Substitutions in a nanobody against Jeotgalibaca acylphosphatase

The starting design is a 119-residue nanobody that the model cannot place with confidence on its target, an acylphosphatase from Jeotgalibaca (possibly one domain of the protein). All structures and binding outcomes here are computed predictions, and none comes from an assay.

Target sequence: MKKKMIVVKGRVQGVGFRYVTKQLADELEIKGTVANQDDGSVYIEAQGSDEQMERFITKLKNNPTPFSKVETIDITDSEKLDNFISFKITN

Starting nanobody: EVQLVESGGGLVQPGGSLRLSCAASGFTFGDYEISWVRQAPGKGLEWVSYISAGGSYTNYADSVKGRFTISRDNSKNTLYLQMNSLRAEDTASYYCARDSTRSPGFDVWGQGTLVTVSS

Predicted complex (target, then binder):
Amino acid sequence: MKKKMIVVKGRVQGVGFRYVTKQLADELEIKGTVANQDDGSVYIEAQGSDEQMERFITKLKNNPTPFSKVETIDITDSEKLDNFISFKITN
Amino acid sequence: EVQLVESGGGLVQPGGSLRLSCAASGFTFGDYEISWVRQAPGKGLEWVSYISAGGSYTNYADSVKGRFTISRDNSKNTLYLQMNSLRAEDTASYYCARDSTRSPGFDVWGQGTLVTVSS
Repeated sequence: MKKKMIVVKGRVQGVGFRYVTKQLADELEIKGTVANQDDGSVYIEAQGSDEQMERFITKLKNNPTPFSKVETIDITDSEKLDNFISFKITN
Repeated sequence: EVQLVESGGGLVQPGGSLRLSCAASGFTFGDYEISWVRQAPGKGLEWVSYISAGGSYTNYADSVKGRFTISRDNSKNTLYLQMNSLRAEDTASYYCARDSTRSPGFDVWGQGTLVTVSS
């Protein structure tokens, strides 16, 4: 199990993206955070099983809200685990 | 009570300009991201533009890029949409809408202002 640091770019702020990200994470038992960034991207830190993480990222890529349009997803793995106990919207 | 009220709509010729306003009350306007959304007669909702709470980031639908400009004046609790080079397909009711982190969409809507682009 690894922490993934995920940057989502595109039409992803102001379109309900953070809300659906939290709903998907809760359904898939992914822990972490999601936040809007000042440059218009959405930043996610996520921990979970490899199988559920793959499903999580796949669902995010497929424009999970009616108004969202995901253009890129950049993923960086980290060997460092955090003490996430839930998935939260932080900004 | 939390309210958003749009104004500035009207009849305009193709190629013309209009400036829409959205007056906010009942909440701390500067803490919220706001969008313009439109609905053409008989059609579904189309997202138009988005502005961050502080105004530092804006984004636009491809159909309006280069023609529309979103802005806000947090000291006046007002959101604006400057619409230039208007086309017939811009005919719609225009709504300002407050983004929500607690539901899949917008939690506060205005009643809309009608823009008709017709020669």

Residues are numbered sequentially along each chain, not by an antibody scheme. Each step makes substitutions in the current lead, the best nanobody so far, and is compared with it.

The first step makes S103Y and P104R in CDR3, where the old residues have no reliable contacts to list. The variant ranks lower and is still not placed with confidence, so no contact explains the result.

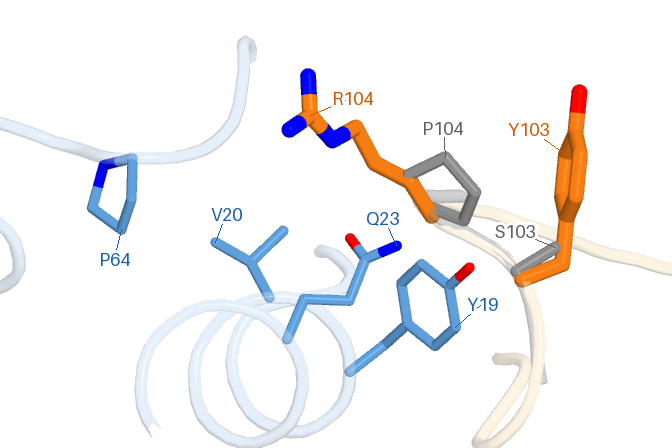
P104R and S103Y near target Y19, V20, Q23 and P64, with old side chains gray, new ones orange and target residues blue. Only one of the repeated predictions is pictured each time, with dashes for its possible hydrogen bonds; a bond that most other predictions lack is treated as absent in the text.

Next, S56D in CDR2 joins R102L and P104I in CDR3, again at positions with no known partners. This is predicted to impair binding. The greasier, less positive loop finds no definite site.

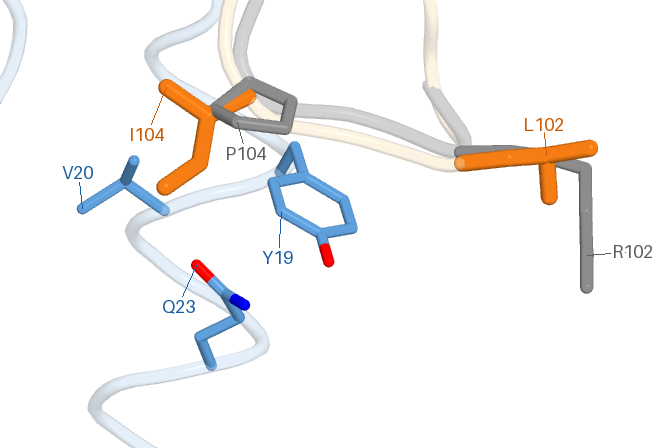
P104I and R102L beside target Y19, V20 and Q23.

E33A removes an acid from CDR1 and Y50R trades a CDR2 ring for a cation; neither old residue has an established contact. The modelled interaction gets weaker, and the pose stays uncertain.

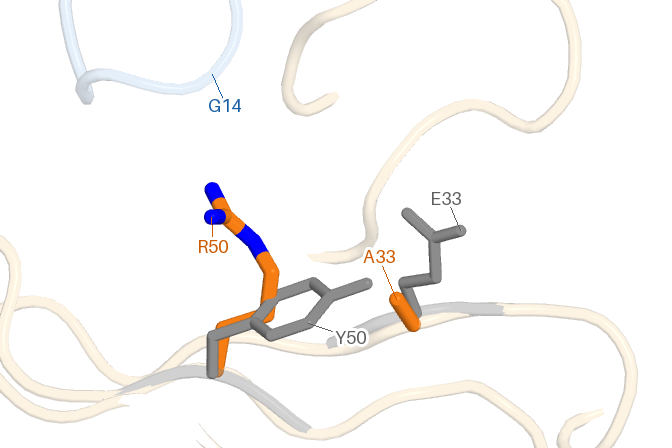
Y50R and E33A near target G14, with the old binder laid onto the new pose.

D99F and P104G replace an acid and a rigid proline in the still unplaced CDR3. The pair is predicted to destabilize the complex. Glycine may loosen the loop, but there is no trustworthy pose to check this against.

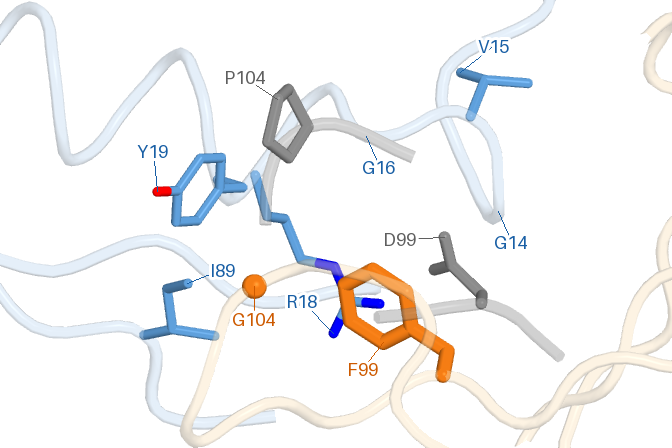
D99F and P104G with target G14, V15, G16, R18, Y19 and I89.

P104W and G105Q enlarge two neighboring CDR3 residues that have no defined partners. This variant ranks lower, with its placement unresolved, and the starting design remains the current lead.

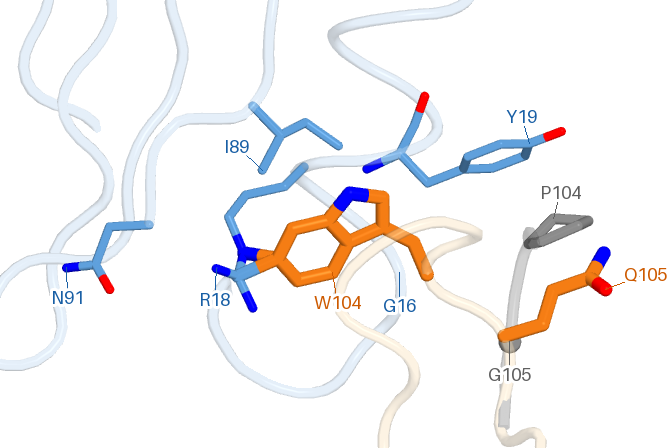
P104W and G105Q near target G16, R18, Y19, I89 and N91, with the old binder laid onto the new pose.

G54R in CDR2 comes with F106W in CDR3, both at positions without assigned contacts. Together they are predicted to improve binding, and the variant becomes the current lead. A definite pose appears, in which W106 lies against target F67 and hydrogen-bonds to the backbone of target G14, while R54 holds no lasting contact. Tryptophan offers both an aromatic face and an NH donor, making it the likelier contributor, though the two substitutions are not separated.

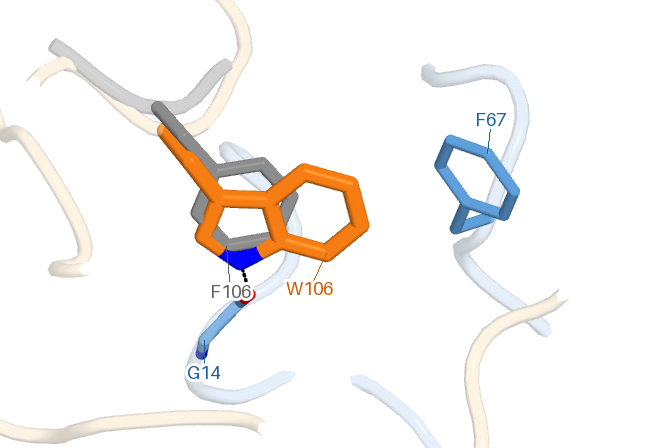
F106W beside target G14 and F67.

S56F and S103E replace serines that only graze target D38 and Y19, respectively. The modelled interaction gets weaker, and the pose becomes unreliable. These peripheral positions may have little tolerance for added bulk or charge.

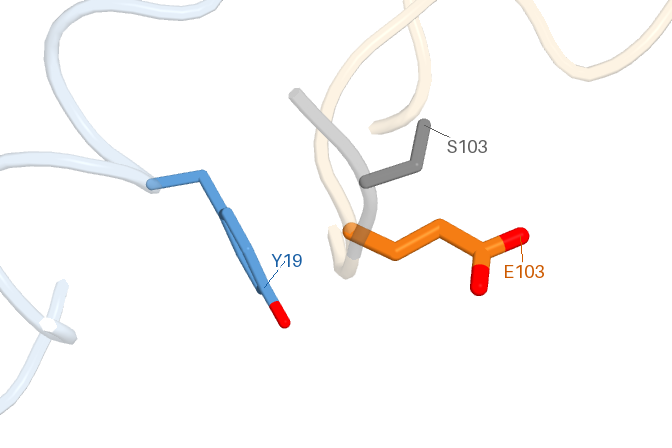
S103E beside target Y19.

Y50R and Y57I remove two CDR2 tyrosines. Y50 hydrogen-bonds to target Q13 and rests against Q13 and G14, while Y57 covers target D39 and G40. The variant ranks far lower and cannot be placed with confidence. Flat rings probably suit this surface because its glycines leave the backbone exposed for close packing.

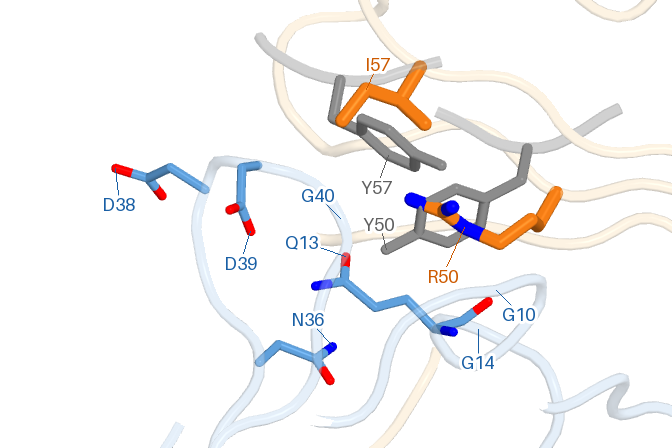
Y57I and Y50R with target G10, Q13, G14, N36, D38, D39 and G40.

E33L, Y57K and P104L alter all three CDRs. E33 forms a salt bridge with target R18 and a hydrogen bond to N36, Y57 lies over target D39 and G40, and P104 leans on target Y19. The set is predicted to destabilize the complex greatly. No clear pose survives, and with several contacts disturbed at once, no single cause stands out.

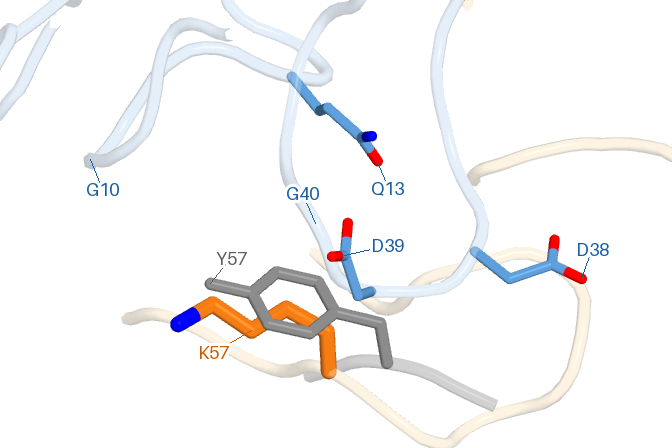
Y57K near target G10, Q13, D38, D39 and G40.

Y57N and W106L shrink the aromatic residue over target D39 and G40 and the one touching target G14 and F67. They are predicted to impair binding, and the placement turns uncertain. Asparagine offers less packing surface, and leucine has neither a ring nor a side-chain donor, so either could be responsible.

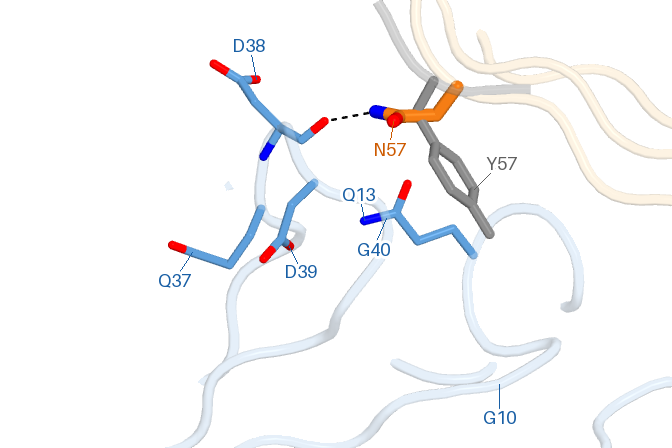
Y57N with target G10, Q13, Q37, D38, D39 and G40.

S35T in CDR1 and D99E in CDR3 each add one carbon. S35 just brushes target G14, while D99 sits against G14 and forms a salt bridge with target R18. The modelled interaction gets stronger, making this the current lead. T35 now hydrogen-bonds to the target G14 backbone. E99 keeps the salt bridge, nestles against target G14 and G16, and hydrogen-bonds to the backbone of G14, G16 and F17. Nanobody S56 also gains a hydrogen bond to the target D38 backbone. Glutamate's extra reach plausibly brings its carboxylate to the loop's backbone NH groups, although T35 may share the credit.

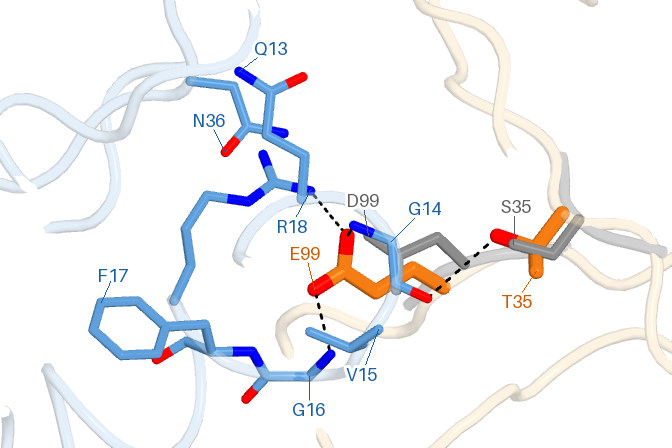
D99E and S35T with target Q13, G14, V15, G16, F17, R18 and N36.

Y50R returns, now with Y57S, replacing the rings on target Q13 and G14 and on target D39 and G40. The variant ranks far lower, and its pose is no longer dependable. The new hydrogen bonds apparently cannot make up for losing both tyrosines.

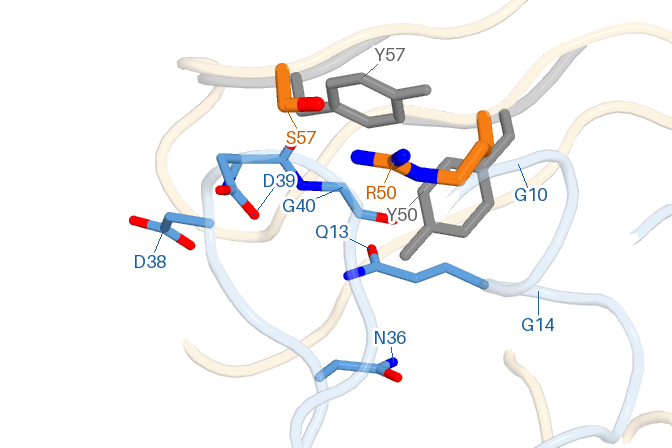
Y57S and Y50R near target G10, Q13, G14, N36, D38, D39 and G40.

E33G, A53P and T101L come next. E33 pairs with target R18 and N36, A53 in CDR2 has no steady partner, and T101 in CDR3 touches target I89. The combination is predicted to stabilize the complex greatly and becomes the current lead. L101 lies against both R18 and I89, and framework L45 now meets target F67. Neither G33 nor P53 makes a lasting contact, so the E33 salt bridge is dispensable here. Leucine may fit well between isoleucine and the arginine's hydrocarbon stem, and proline may stiffen CDR2, but their shares cannot be separated.

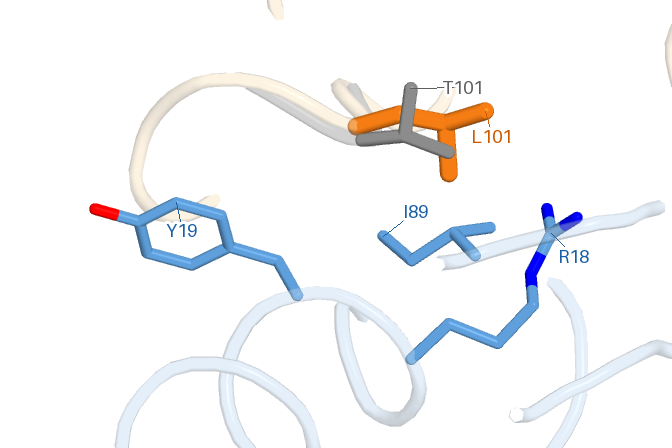
T101L with target R18, Y19 and I89.

S56G removes the serine bonded to the target D38 backbone, and W106F restores phenylalanine where tryptophan touches target G14 and F67. Predicted binding is essentially unchanged, so the current lead keeps S56 and W106. Both positions lose their hydrogen bonds, but F106 still rests on F67, and nanobody E99 swaps a backbone bond from target F17 to V15. In this more developed interface, an aromatic ring at 106 seems sufficient.

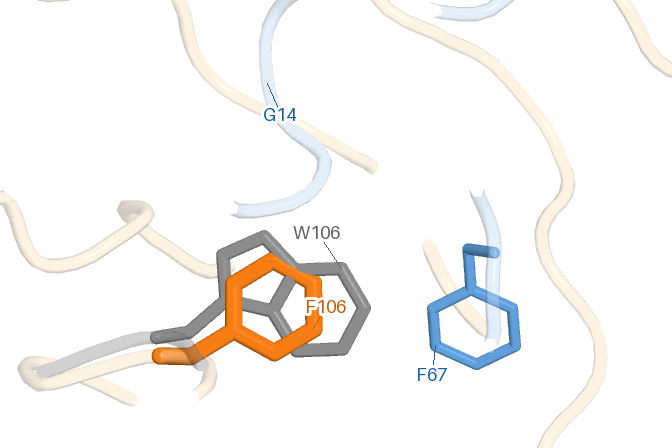
W106F beside target G14 and F67.

Y57I is combined with S100G and S103T. The tyrosine covers target D39 and G40, and both serines skim target Y19. The modelled interaction gets much weaker. I57 touches target D38, D39 and G40, and G100 and T103 still graze Y19. Elsewhere, nanobody L45 leaves target F67, S56 loses its bond to target D38, and L101 leaves target R18. These scattered losses suggest that the nanobody shifts, perhaps through a poorer fit at 57 or a looser CDR3.

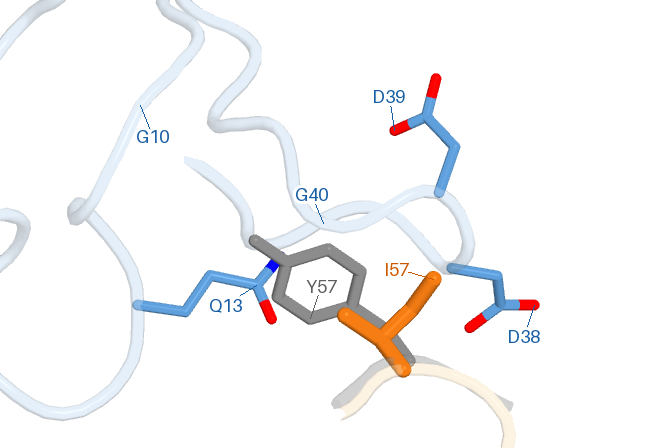
Y57I with target G10, Q13, D38, D39 and G40.

E99S and R102Y replace the glutamate that holds target R18 and the G14–F17 loop, and an arginine that only brushes target Y19. They are predicted to impair binding severely. S99 retains just a faint touch on G14, and Y102 remains marginal at Y19. Nanobody T35 loses its bond to G14, and L45 and L101 part from target F67 and R18, respectively. Short, neutral serine cannot do glutamate's job, which is the likeliest cause.

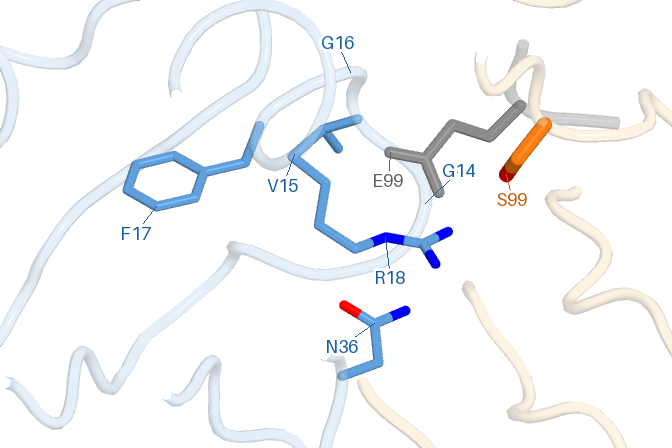
E99S with target G14, V15, G16, F17, R18 and N36.

Y57T, P104M and W106Q change the residues resting on target D39 and G40, on Y19, and on G14 and F67, respectively. The variant ranks far lower. M104 reaches target Y19 and V20, and framework W47 gains target V15, but T57 makes only glancing contacts and Q106 no steady one. Nanobody Y50 loses its hydrogen bond to target Q13, and E99 loosens its hold on target G14 and G16. The added hydrophobic contacts seem a poor exchange for two aromatic rings.

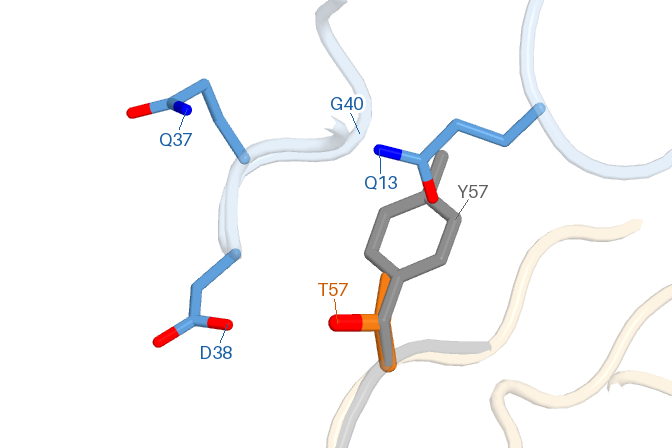
Y57T near target Q13, Q37, D38 and G40, with the old binder laid onto the new pose.

Y57R, E99M and L101V replace the ring over target D39 and G40, the acid in the target's G14–F17 loop, and the leucine against target R18 and I89. The predicted complex is strongly destabilized, and the model can no longer settle on a pose. Methionine has roughly glutamate's length without its carboxylate, which suggests that reach alone is insufficient, though the other substitutions may also hurt.

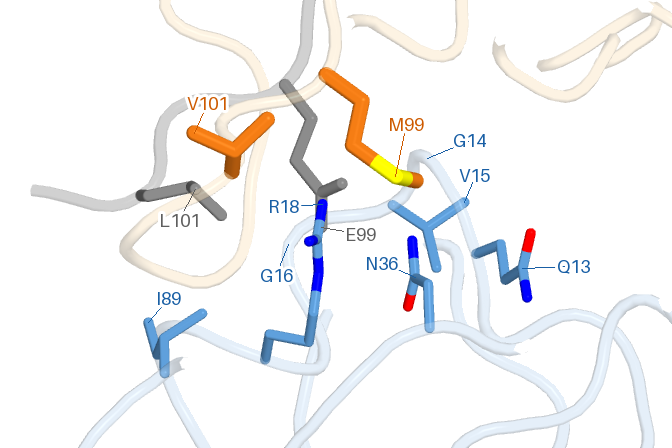
E99M and L101V with target Q13, G14, V15, G16, R18, N36 and I89, with the variant laid onto the earlier design's pose.

R54N alters a residue that now grazes target D38, and L101D puts an acid in place of the leucine against target R18 and I89. The modelled interaction gets weaker. N54 stays marginal, while D101 loses that packing, forms no salt bridge with R18 and only brushes target Y19. The nanobody's R102 backbone gains a hydrogen bond to Y19, but E99 loses its bond to target F17. Position 101 appears to need a hydrophobic side chain despite the nearby positive charge.

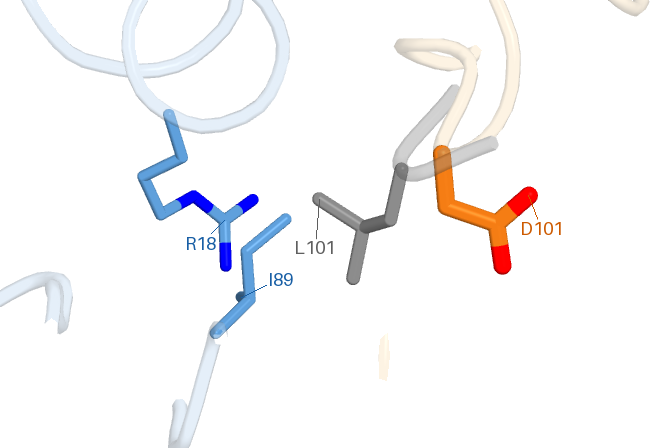
L101D beside target R18 and I89.

The best design overall carries E33G, S35T, A53P, G54R, D99E, T101L and F106W. It ranks far higher than the start and has a confidently predicted interface.

Final nanobody: EVQLVESGGGLVQPGGSLRLSCAASGFTFGDYGITWVRQAPGKGLEWVSYISPRGSYTNYADSVKGRFTISRDNSKNTLYLQMNSLRAEDTASYYCARESLRSPGWDVWGQGTLVTVSS

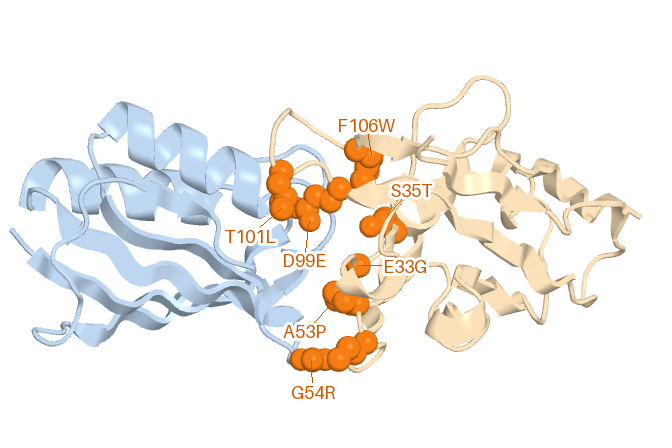
The whole final complex, with the target pale blue, the nanobody pale orange and side chains that differ from the start as orange spheres.

The predictions favor a binder centered on the target's Q13–F17 loop and the adjoining helix residue R18. Glutamate at nanobody position 99 serves both, pairing with the arginine and accepting backbone hydrogen bonds, while threonine at 35 adds a bond to target G14. Tyrosines at 50 and 57 cover target Q13 and G14 and target D39 and G40. Leucine at 101 suits target R18 and I89, and an aromatic residue at 106, tryptophan or phenylalanine, suits target F67. Around the edge, nanobody P104 meets target Y19, and framework L45 and W47 meet target F67 and R11.

The predictions disfavor removing the acid at 99, placing one at 101, or giving up the rings at 50, 57 and 106, and no variant replacing P104 ranks higher. Because the substitutions always come in groups, these are patterns rather than isolated effects. Across them, close packing and a well-placed carboxylate seem to matter more than adding a charge simply because an opposite one lies nearby.